Q: The target is NADH dehydrogenase [ubiquinone] 1 alpha subcomplex assembly factor 3 from Methyloversatilis.

Target sequence: MRGRKAGQKPVAGSAQRPLDSPDRTTVKLHQNPRPTTYLVTGFGDGYLQIGDRQLTRTVVLGPGLLREDWGAGSIDQLSAADFAQLTALDAQILLLGTGPTQQFPHPSLLRPLIDAGIGVEVMDTLAAARTYNILVAEGRAVAAALILPEAAPSA

Starting binder sequence: MSEEEEKRYAREVLKRIKAFKEFLKYGEENGLDSEIVRRLILQVVGNEGGKDLREIYEEIKDKEITPEVYEELFKKLDELREKYREKLR

In silico complex, binder last:
Amino acid sequence: MRGRKAGQKPVAGSAQRPLDSPDRTTVKLHQNPRPTTYLVTGFGDGYLQIGDRQLTRTVVLGPGLLREDWGAGSIDQLSAADFAQLTALDAQILLLGTGPTQQFPHPSLLRPLIDAGIGVEVMDTLAAARTYNILVAEGRAVAAALILPEAAPSA
Amino acid sequence: MSEEEEKRYAREVLKRIKAFKEFLKYGEENGLDSEIVRRLILQVVGNEGGKDLREIYEEIKDKEITPEVYEELFKKLDELREKYREKLR
């Protein structure tokens, strides 16, 4: 039942993190698929609705995690290093939503995930969001990288 | 299944055949271990590829992917491509 290390000094200056605070190091008391579950609740032209937030950029969802600082507006702008970052999510399955249509990435981009033993499923972004919700509800260790192209009004 | 749905399905399978061949070529050119090649191919086979692609995958799931096997796979994928291209006519 060991005590915490007290006396750590806060970093200099105030942390200005615009996202939800990771200070919610709460809740090891429940094994509940709900405690910090991000679900995709809507999908439209150029946006995803996650809870009451409307997001217009590529997002990564994982167990208790929402990242807005990963990726780009298309698979062609991503590198293997970008995908290697996703190995840290403790997910066994990554759902890759590639935008309005399914686009299979070059296999060199998938190598970091494959080498780490992570299953990858490629589909369009709407399908990935729906599948993510289903697998989360089943209690699966799943992450989703949901690519939203930069606004494409010409088609 | 309506005629439009059959053609949409055929287009999805053709897209997957193209990716299957690209992934195989990548594995062959880089000398990847057979297990890595199989894991890459699983990205492409999926439920939307249906029985035909799954049957091709089953032929490699338990064996080494030798140059001879690569040749056989490319031939089978070319035959399958023709089958589905005819459904679009």
């Amino acid at each position: 039942m060991r005590g915490r290390k007290a006396g750590q000094k806060p970093v200099a200056g105030s942390a200005q993190r615009p996202l939800d605070s990771p200070d919610r190091t709460t809740v090891k008391l429940h094994q509940n698929p709900r405690p910090t579950t991000y679900l995709v609740t809507g999908f439209g032209d150029g946006y995803l609705q996650i809870g009451d937030r409307q997001l217009t950029r590529t997002v990564v969802l994982g167990p208790g995690l929402l990242r807005e600082d990963w990726g780009a507006g298309s698979i062609d702008q991503l590198s293997a290093a970008d995908f290697a970052q996703l190995t840290a999510l403790d997910a066994q399955i990554l759902l890759l939503g590639t935008g309005p249509t399914q686009q299979f990435p070059h296999p060199s981009l998938l190598r970091p995930l494959i080498d780490a033993g992570i299953g990858v499923e490629v589909m369009d972004t709407l399908a990935a969001a729906r599948t993510y919700n289903i697998l989360v509800a089943e209690g699966r260790a799943v992450a989703a990288a949901l690519i939203l192209p930069e606004a494409a009004p010409s088609a | 299944m309506s005629e439009e749905e059959e053609k949409r399905y055929a287009r999805e399978v053709l897209k997957r055949i193209k990716a299957f061949k690209e992934f195989l070529k990548y594995g062959e050119e880089n000398g990847l271990d057979s297990e890595i090649v199989r894991r890459l191919i699983l990205q492409v086979v999926g439920n939307e590829g249906g029985k035909d692609l799954r049957e091709i995958y089953e032929e490699i799931k338990d064996k080494e992917i030798t140059p001879e096997v690569y040749e056989e796979l490319f031939k089978k994928l070319d035959e399958l491509r023709e089958k589905y291209r005819e459904k679009l006519r």

A: Every structure here is computed, and every statement about binding comes from a prediction of the interface rather than a measurement.

Q: What does A19K do, in the binder's first helix?

A: It is predicted to impair binding severely. The original alanine rests against F104 in a target loop, and with lysine there the binder has no reliable docked position. A methyl group can sit close to an aromatic ring, so the likely problem is that a long, charged side chain does not fit the same space. The starting design remains the running best.

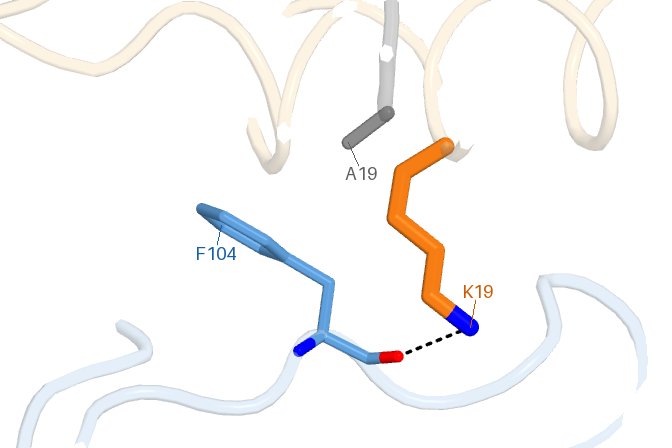
A19K beside target F104, with the old side chain in gray, the new one in orange and the target's residues in blue. The close-ups each come from a single predicted structure, whose polar contacts are dashed; the text follows the consensus of the predictions, so the two can differ.

Q: What about Y26N, farther along that helix?

A: This mutant is expected to be a much weaker binder, and it is dropped. The tyrosine lies across target H106, P107, S108 and R111, where the loop leads into a helix. With asparagine, the complex cannot be modelled with confidence. A short amide presumably cannot cover the surface that the broad ring does.

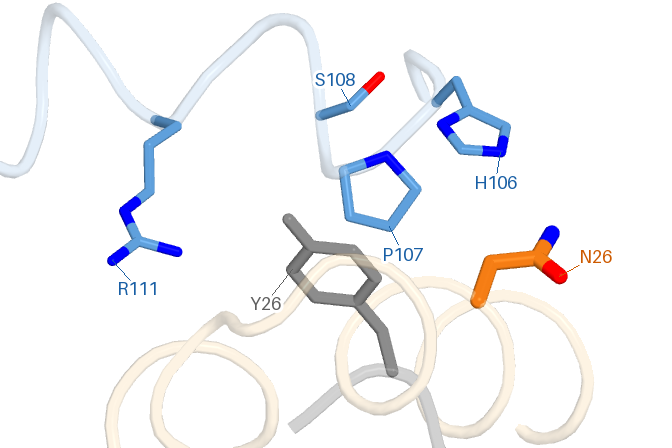
Y26N with target H106, P107, S108 and R111.

Q: And F23Q, between those two positions?

A: The prediction is a large loss of binding, so phenylalanine stays. It nestles against P107 and L110 of the target helix, while the glutamine mutant finds no dependable placement. Both target side chains are nonpolar, which suggests that they offer an amide little in return for shedding its water.

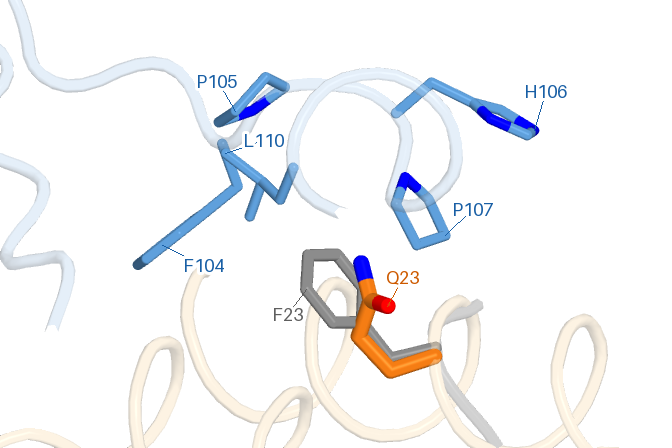
F23Q laid onto the earlier design's pose, with target P107, L110 and their neighbors.

Q: How does R39N fare, in the binder's second helix?

A: Predicted binding is essentially unchanged, and the substitution is not carried forward. Arginine leans on target I114, and asparagine does too. Apparently neither the positive charge nor the full length of arginine is required here.

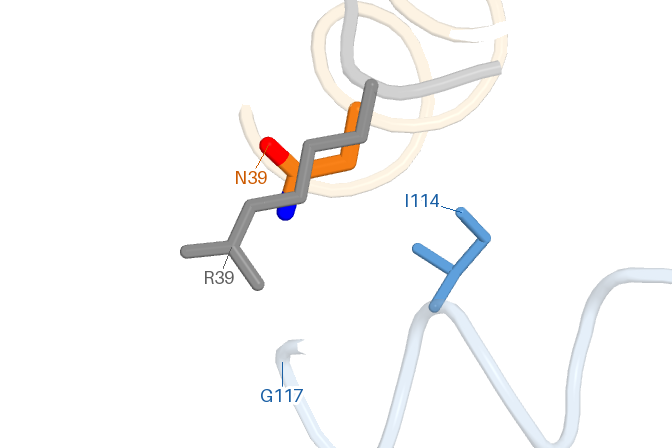
R39N near target I114 and G117.

Q: What happens with R39A?

A: It is expected to give a weaker binder, so the running best is unchanged. The arginine's contact with target I114 gives way to an uncertain docking arrangement. Alanine may be too small to do what arginine and asparagine both manage.

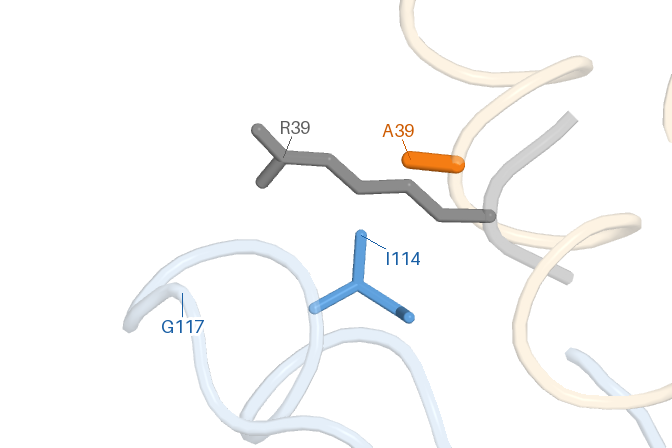
R39A near target I114 and G117.

Q: And R39M?

A: Methionine is predicted to impair binding and is set aside. It still lies against target I114, as arginine does, so the contacts do not explain the loss. Taken together, these substitutions hint that position 39 prefers a polar side chain, even beside a hydrophobic partner.

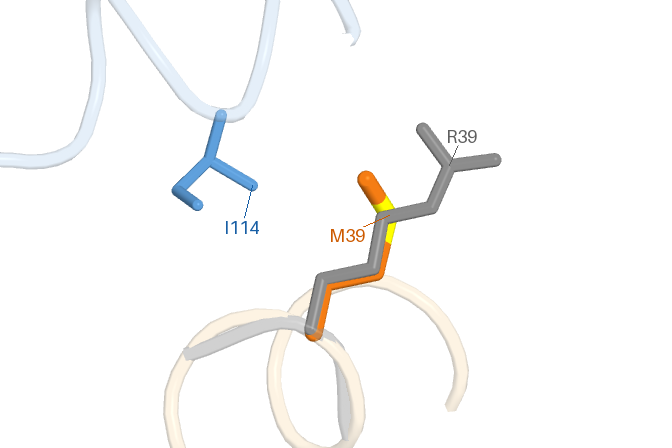
R39M with target I114, the old binder laid onto the new pose.

Q: Back in the first helix, what comes of K15Y?

A: The mutant is expected to bind about as well as the running best, which stays in place. Lysine hydrogen-bonds to the backbone of target Q102 and touches F104. Tyrosine instead rests on Q103 and F104 and bonds to the F104 backbone, while binder E22 gains contact with target P107. This looks like an even trade between ways of holding the same loop.

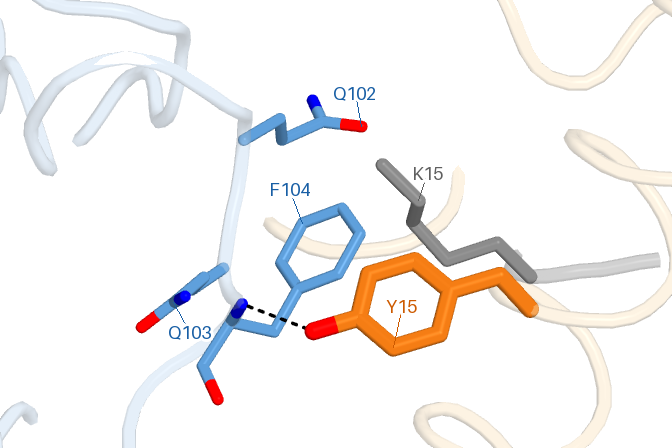
K15Y with target Q102, Q103 and F104.

Q: What is the effect of L32Y/E48Q, both in binder loops?

A: Together they are predicted to impair binding, and neither is kept. L32 only grazes target R111, and E48 has no consistent partner on the target, yet the double mutant has no trustworthy binding position. Those sparse contacts do not account for the result, and the loss cannot be assigned to either substitution alone.

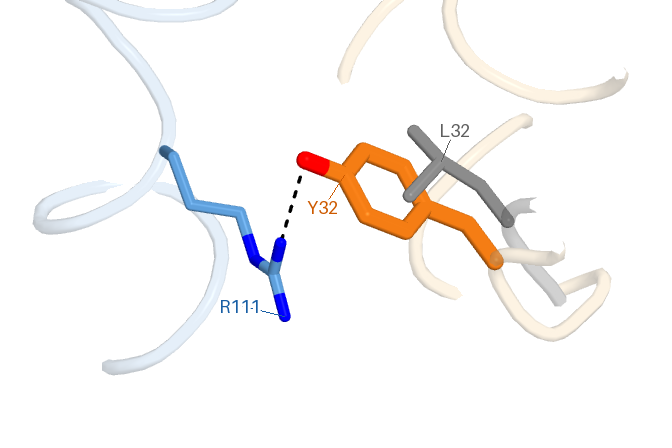
The L32Y substitution of L32Y/E48Q, with target R111.

Q: How about L40M, in the second helix?

A: It makes no appreciable difference to predicted binding, and leucine is retained. Both side chains sit against target P107. They are hydrophobic and similar in size, so either probably supplies the nonpolar surface that suits a proline ring.

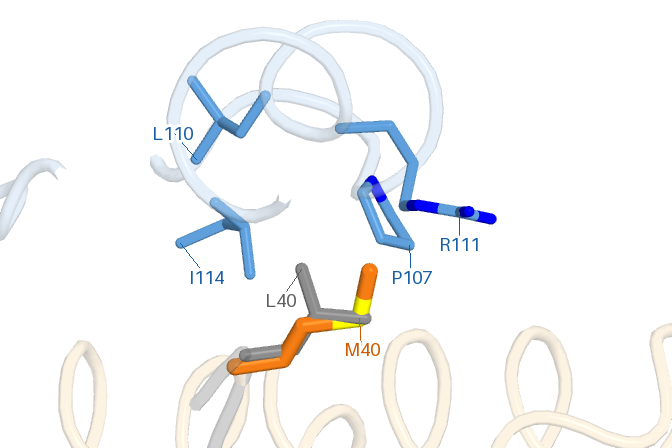
L40M with target P107, L110, R111 and I114.

Q: What does E22M/I36V do, with a substitution in each of those helices?

A: The pair is predicted to improve binding and becomes the running best. Glutamate at 22 has no stable contact with the target, whereas methionine reaches F104, H106 and P107. At 36, isoleucine rests on target R111, while valine only brushes I114. Binder Y26 also stops packing against R111, though it has a hydrogen bond to it in this design.

A flexible, nonpolar methionine suits that run of ring-shaped side chains and is a plausible source of the gain. Neither substitution is tested alone, however, so the credit belongs to the pair.

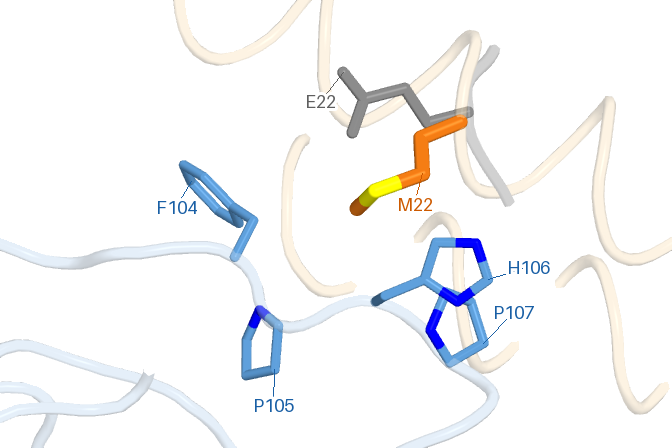
The E22M substitution of E22M/I36V, with target F104, P105, H106 and P107.

Q: On that new background, what about Y26F?

A: A weaker binder is expected, so tyrosine stays. It contacts target H106, P107 and S108 and hydrogen-bonds to R111. Phenylalanine keeps P107 and S108 and lies against R111, but loses H106 and the hydrogen bond. Binder N30 picks up a bond to R111, while binder L40 loses contact with P107. Since phenylalanine lacks only the hydroxyl, that group seems to matter alongside the ring, perhaps by holding it in position.

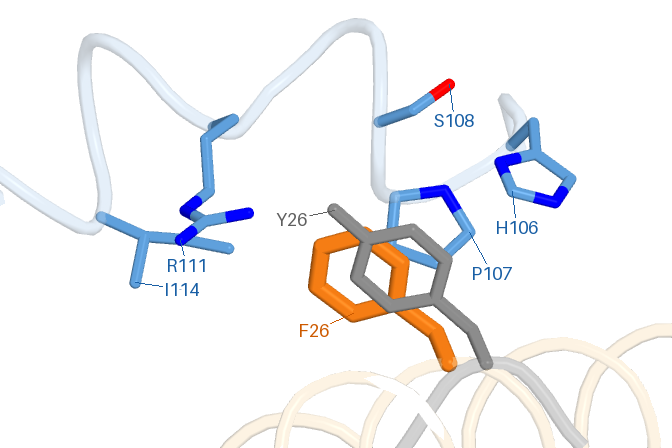
Y26F with target H106, P107, S108, R111 and I114.

Q: What comes of K15Q?

A: Glutamine is predicted to improve binding, and it joins E22M/I36V in the running best. Lysine bonds to the backbone of target Q102 and touches F104. Glutamine keeps the backbone bond, adds one to the Q102 side chain and settles against that residue. An amide can both donate and accept hydrogen bonds, which may make it a better partner for another glutamine than lysine or tyrosine is.

Other contacts shift too. Binder E12 gains a hydrogen bond to Q102 as binder R16 loses one, and binder F23 and Y26 pick up packing against target L110 and R111, respectively.

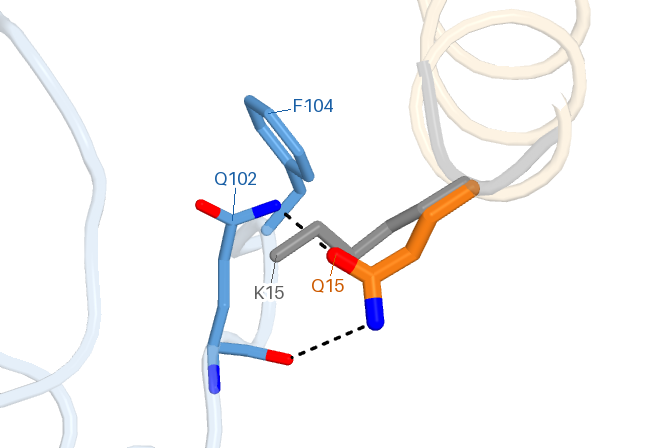
K15Q with target Q102 and F104, the old binder laid onto the new pose.

Q: How does F23Y fare?

A: It is predicted to impair binding and is not adopted. Tyrosine preserves the phenylalanine's contacts with target P107 and L110, and also touches P105 and hydrogen-bonds to its backbone. The contacts alone therefore do not explain the loss. One possibility, consistent with F23Q, is that placing a polar group in this nonpolar spot costs more than a hydrogen bond repays.

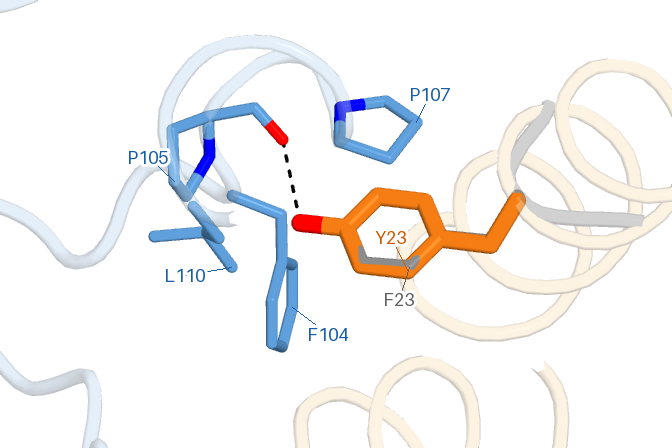
F23Y with target F104, P105, P107 and L110, the old binder laid onto the new pose.

Q: What happens with Y26N/R39Q?

A: This mutant is expected to be a far weaker binder, and both substitutions are discarded. In the running best, Y26 covers target H106, P107, S108 and R111 and hydrogen-bonds to R111, while R39 rests on I114 and bonds to its backbone. The mutant has no confidently placed interface. Y26N alone causes a large predicted loss in the starting design, so it may be sufficient here, and the effect of R39Q remains unknown.

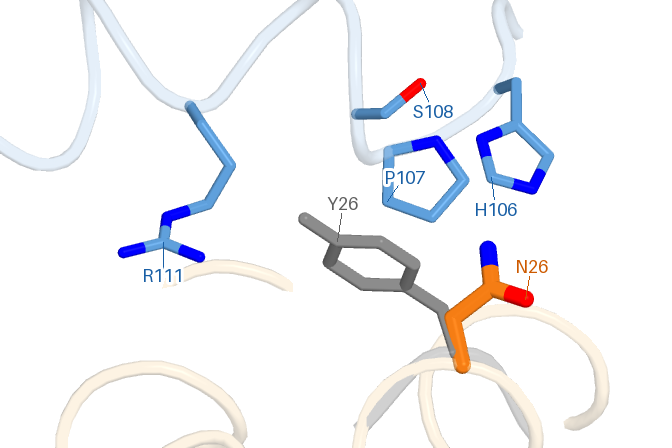
The Y26N substitution of Y26N/R39Q, laid onto the earlier design's pose, with target H106, P107, S108 and R111.

Q: And L32V, in the loop between the first two helices?

A: Predicted binding falls sharply, so leucine is kept. Both residues only skim target R111, and that local contact does not explain the drop. Elsewhere, binder E12 and Q15 lose hydrogen bonds to target Q102, and binder R39 loses its bond to the I114 backbone. Leucine may help set the position of the two helices, a role that would also fit the result for L32Y/E48Q, though this is only an inference.

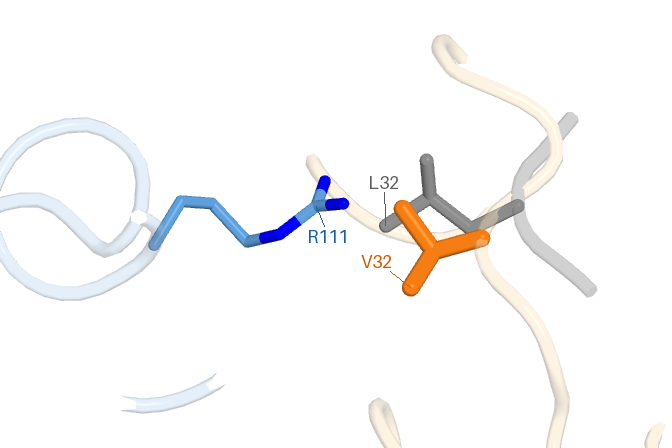
L32V with target R111.

Q: What does F23Q do in the present running best?

A: It is again predicted to impair binding severely, and phenylalanine remains. Glutamine still touches target P107 but gives up L110. Binder Q43 gains contact with L110, while losing its contact with target I114 and its hydrogen bond to the V120 backbone. The phenyl ring thus appears both to fill a hydrophobic site and to support the way the second helix meets the target.

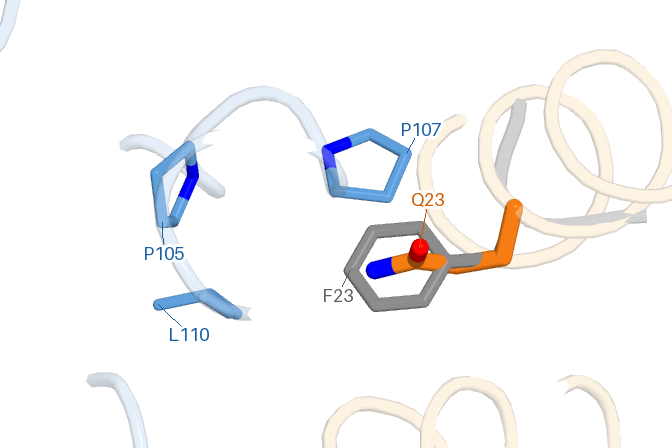
F23Q with target P105, P107 and L110.

Q: What about Q43I, in the second helix?

A: This mutant is expected to be a stronger binder, and it becomes the running best. Glutamine lies against target I114 and V120 and hydrogen-bonds to the V120 backbone. Isoleucine gives up that bond but contacts L110 as well as I114 and V120, and binder R16 regains its hydrogen bond to target Q102. The patch where the target's helix meets its strand is hydrophobic, so a branched nonpolar side chain probably gains more there than the lost bond is worth.

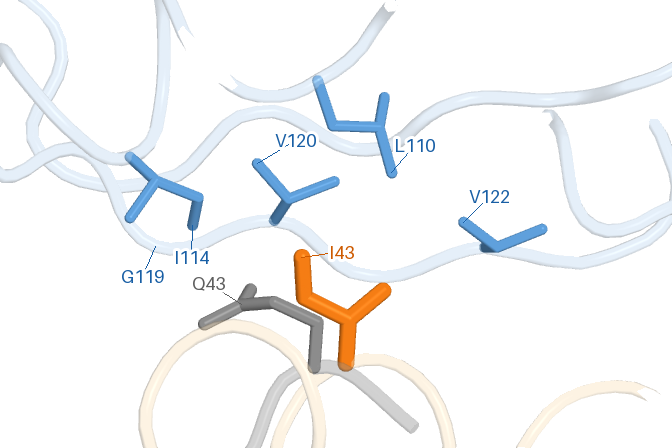
Q43I with target L110, I114, G119, V120 and V122.

Q: Which design is best overall?

A: The one carrying K15Q/E22M/I36V/Q43I. It is expected to be a much stronger binder than the starting design, and its interface is predicted with confidence.

Final binder sequence: MSEEEEKRYAREVLQRIKAFKMFLKYGEENGLDSEVVRRLILIVVGNEGGKDLREIYEEIKDKEITPEVYEELFKKLDELREKYREKLR

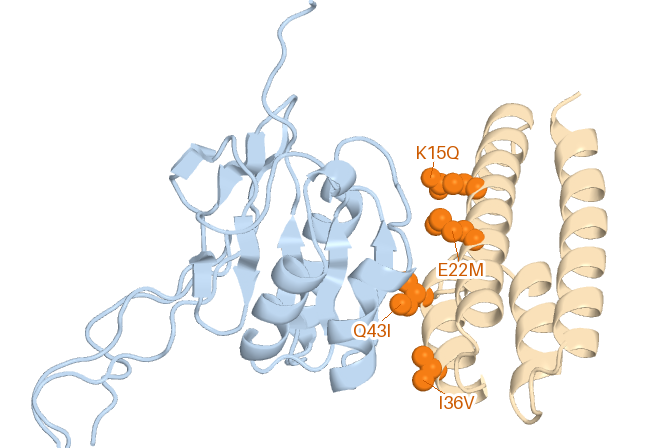
The whole final complex, with the target in pale blue, the binder in pale orange and the side chains that differ from the start as orange spheres.

Q: What does this target want from a binder?

A: The predictions favor a hydrophobic center with polar contacts at its edges. In the center, binder F23 covers target P107 and L110, I43 meets L110, I114 and V120, and leucine or methionine at 40 rests on P107. Binder A19 offers a small side chain to target F104, and Y26 spans H106, P107, S108 and R111, apparently needing both ring and hydroxyl. Methionine at 22 and valine at 36 are favored as a pair.

At one edge, the predictions favor glutamine at binder position 15, which joins E12 and R16 in hydrogen-bonding to target Q102. At the other, position 39 beside target I114 does better with arginine or asparagine than with alanine or methionine.

They argue against a long, charged residue at 19, polar groups at 23, trimming the tyrosine at 26, and replacing the loop leucine at 32 with valine, even though it hardly touches the target. An extra hydrogen bond is no guarantee of better predicted binding: position 23 fares worse with one, and position 43 fares better with nonpolar packing in its place.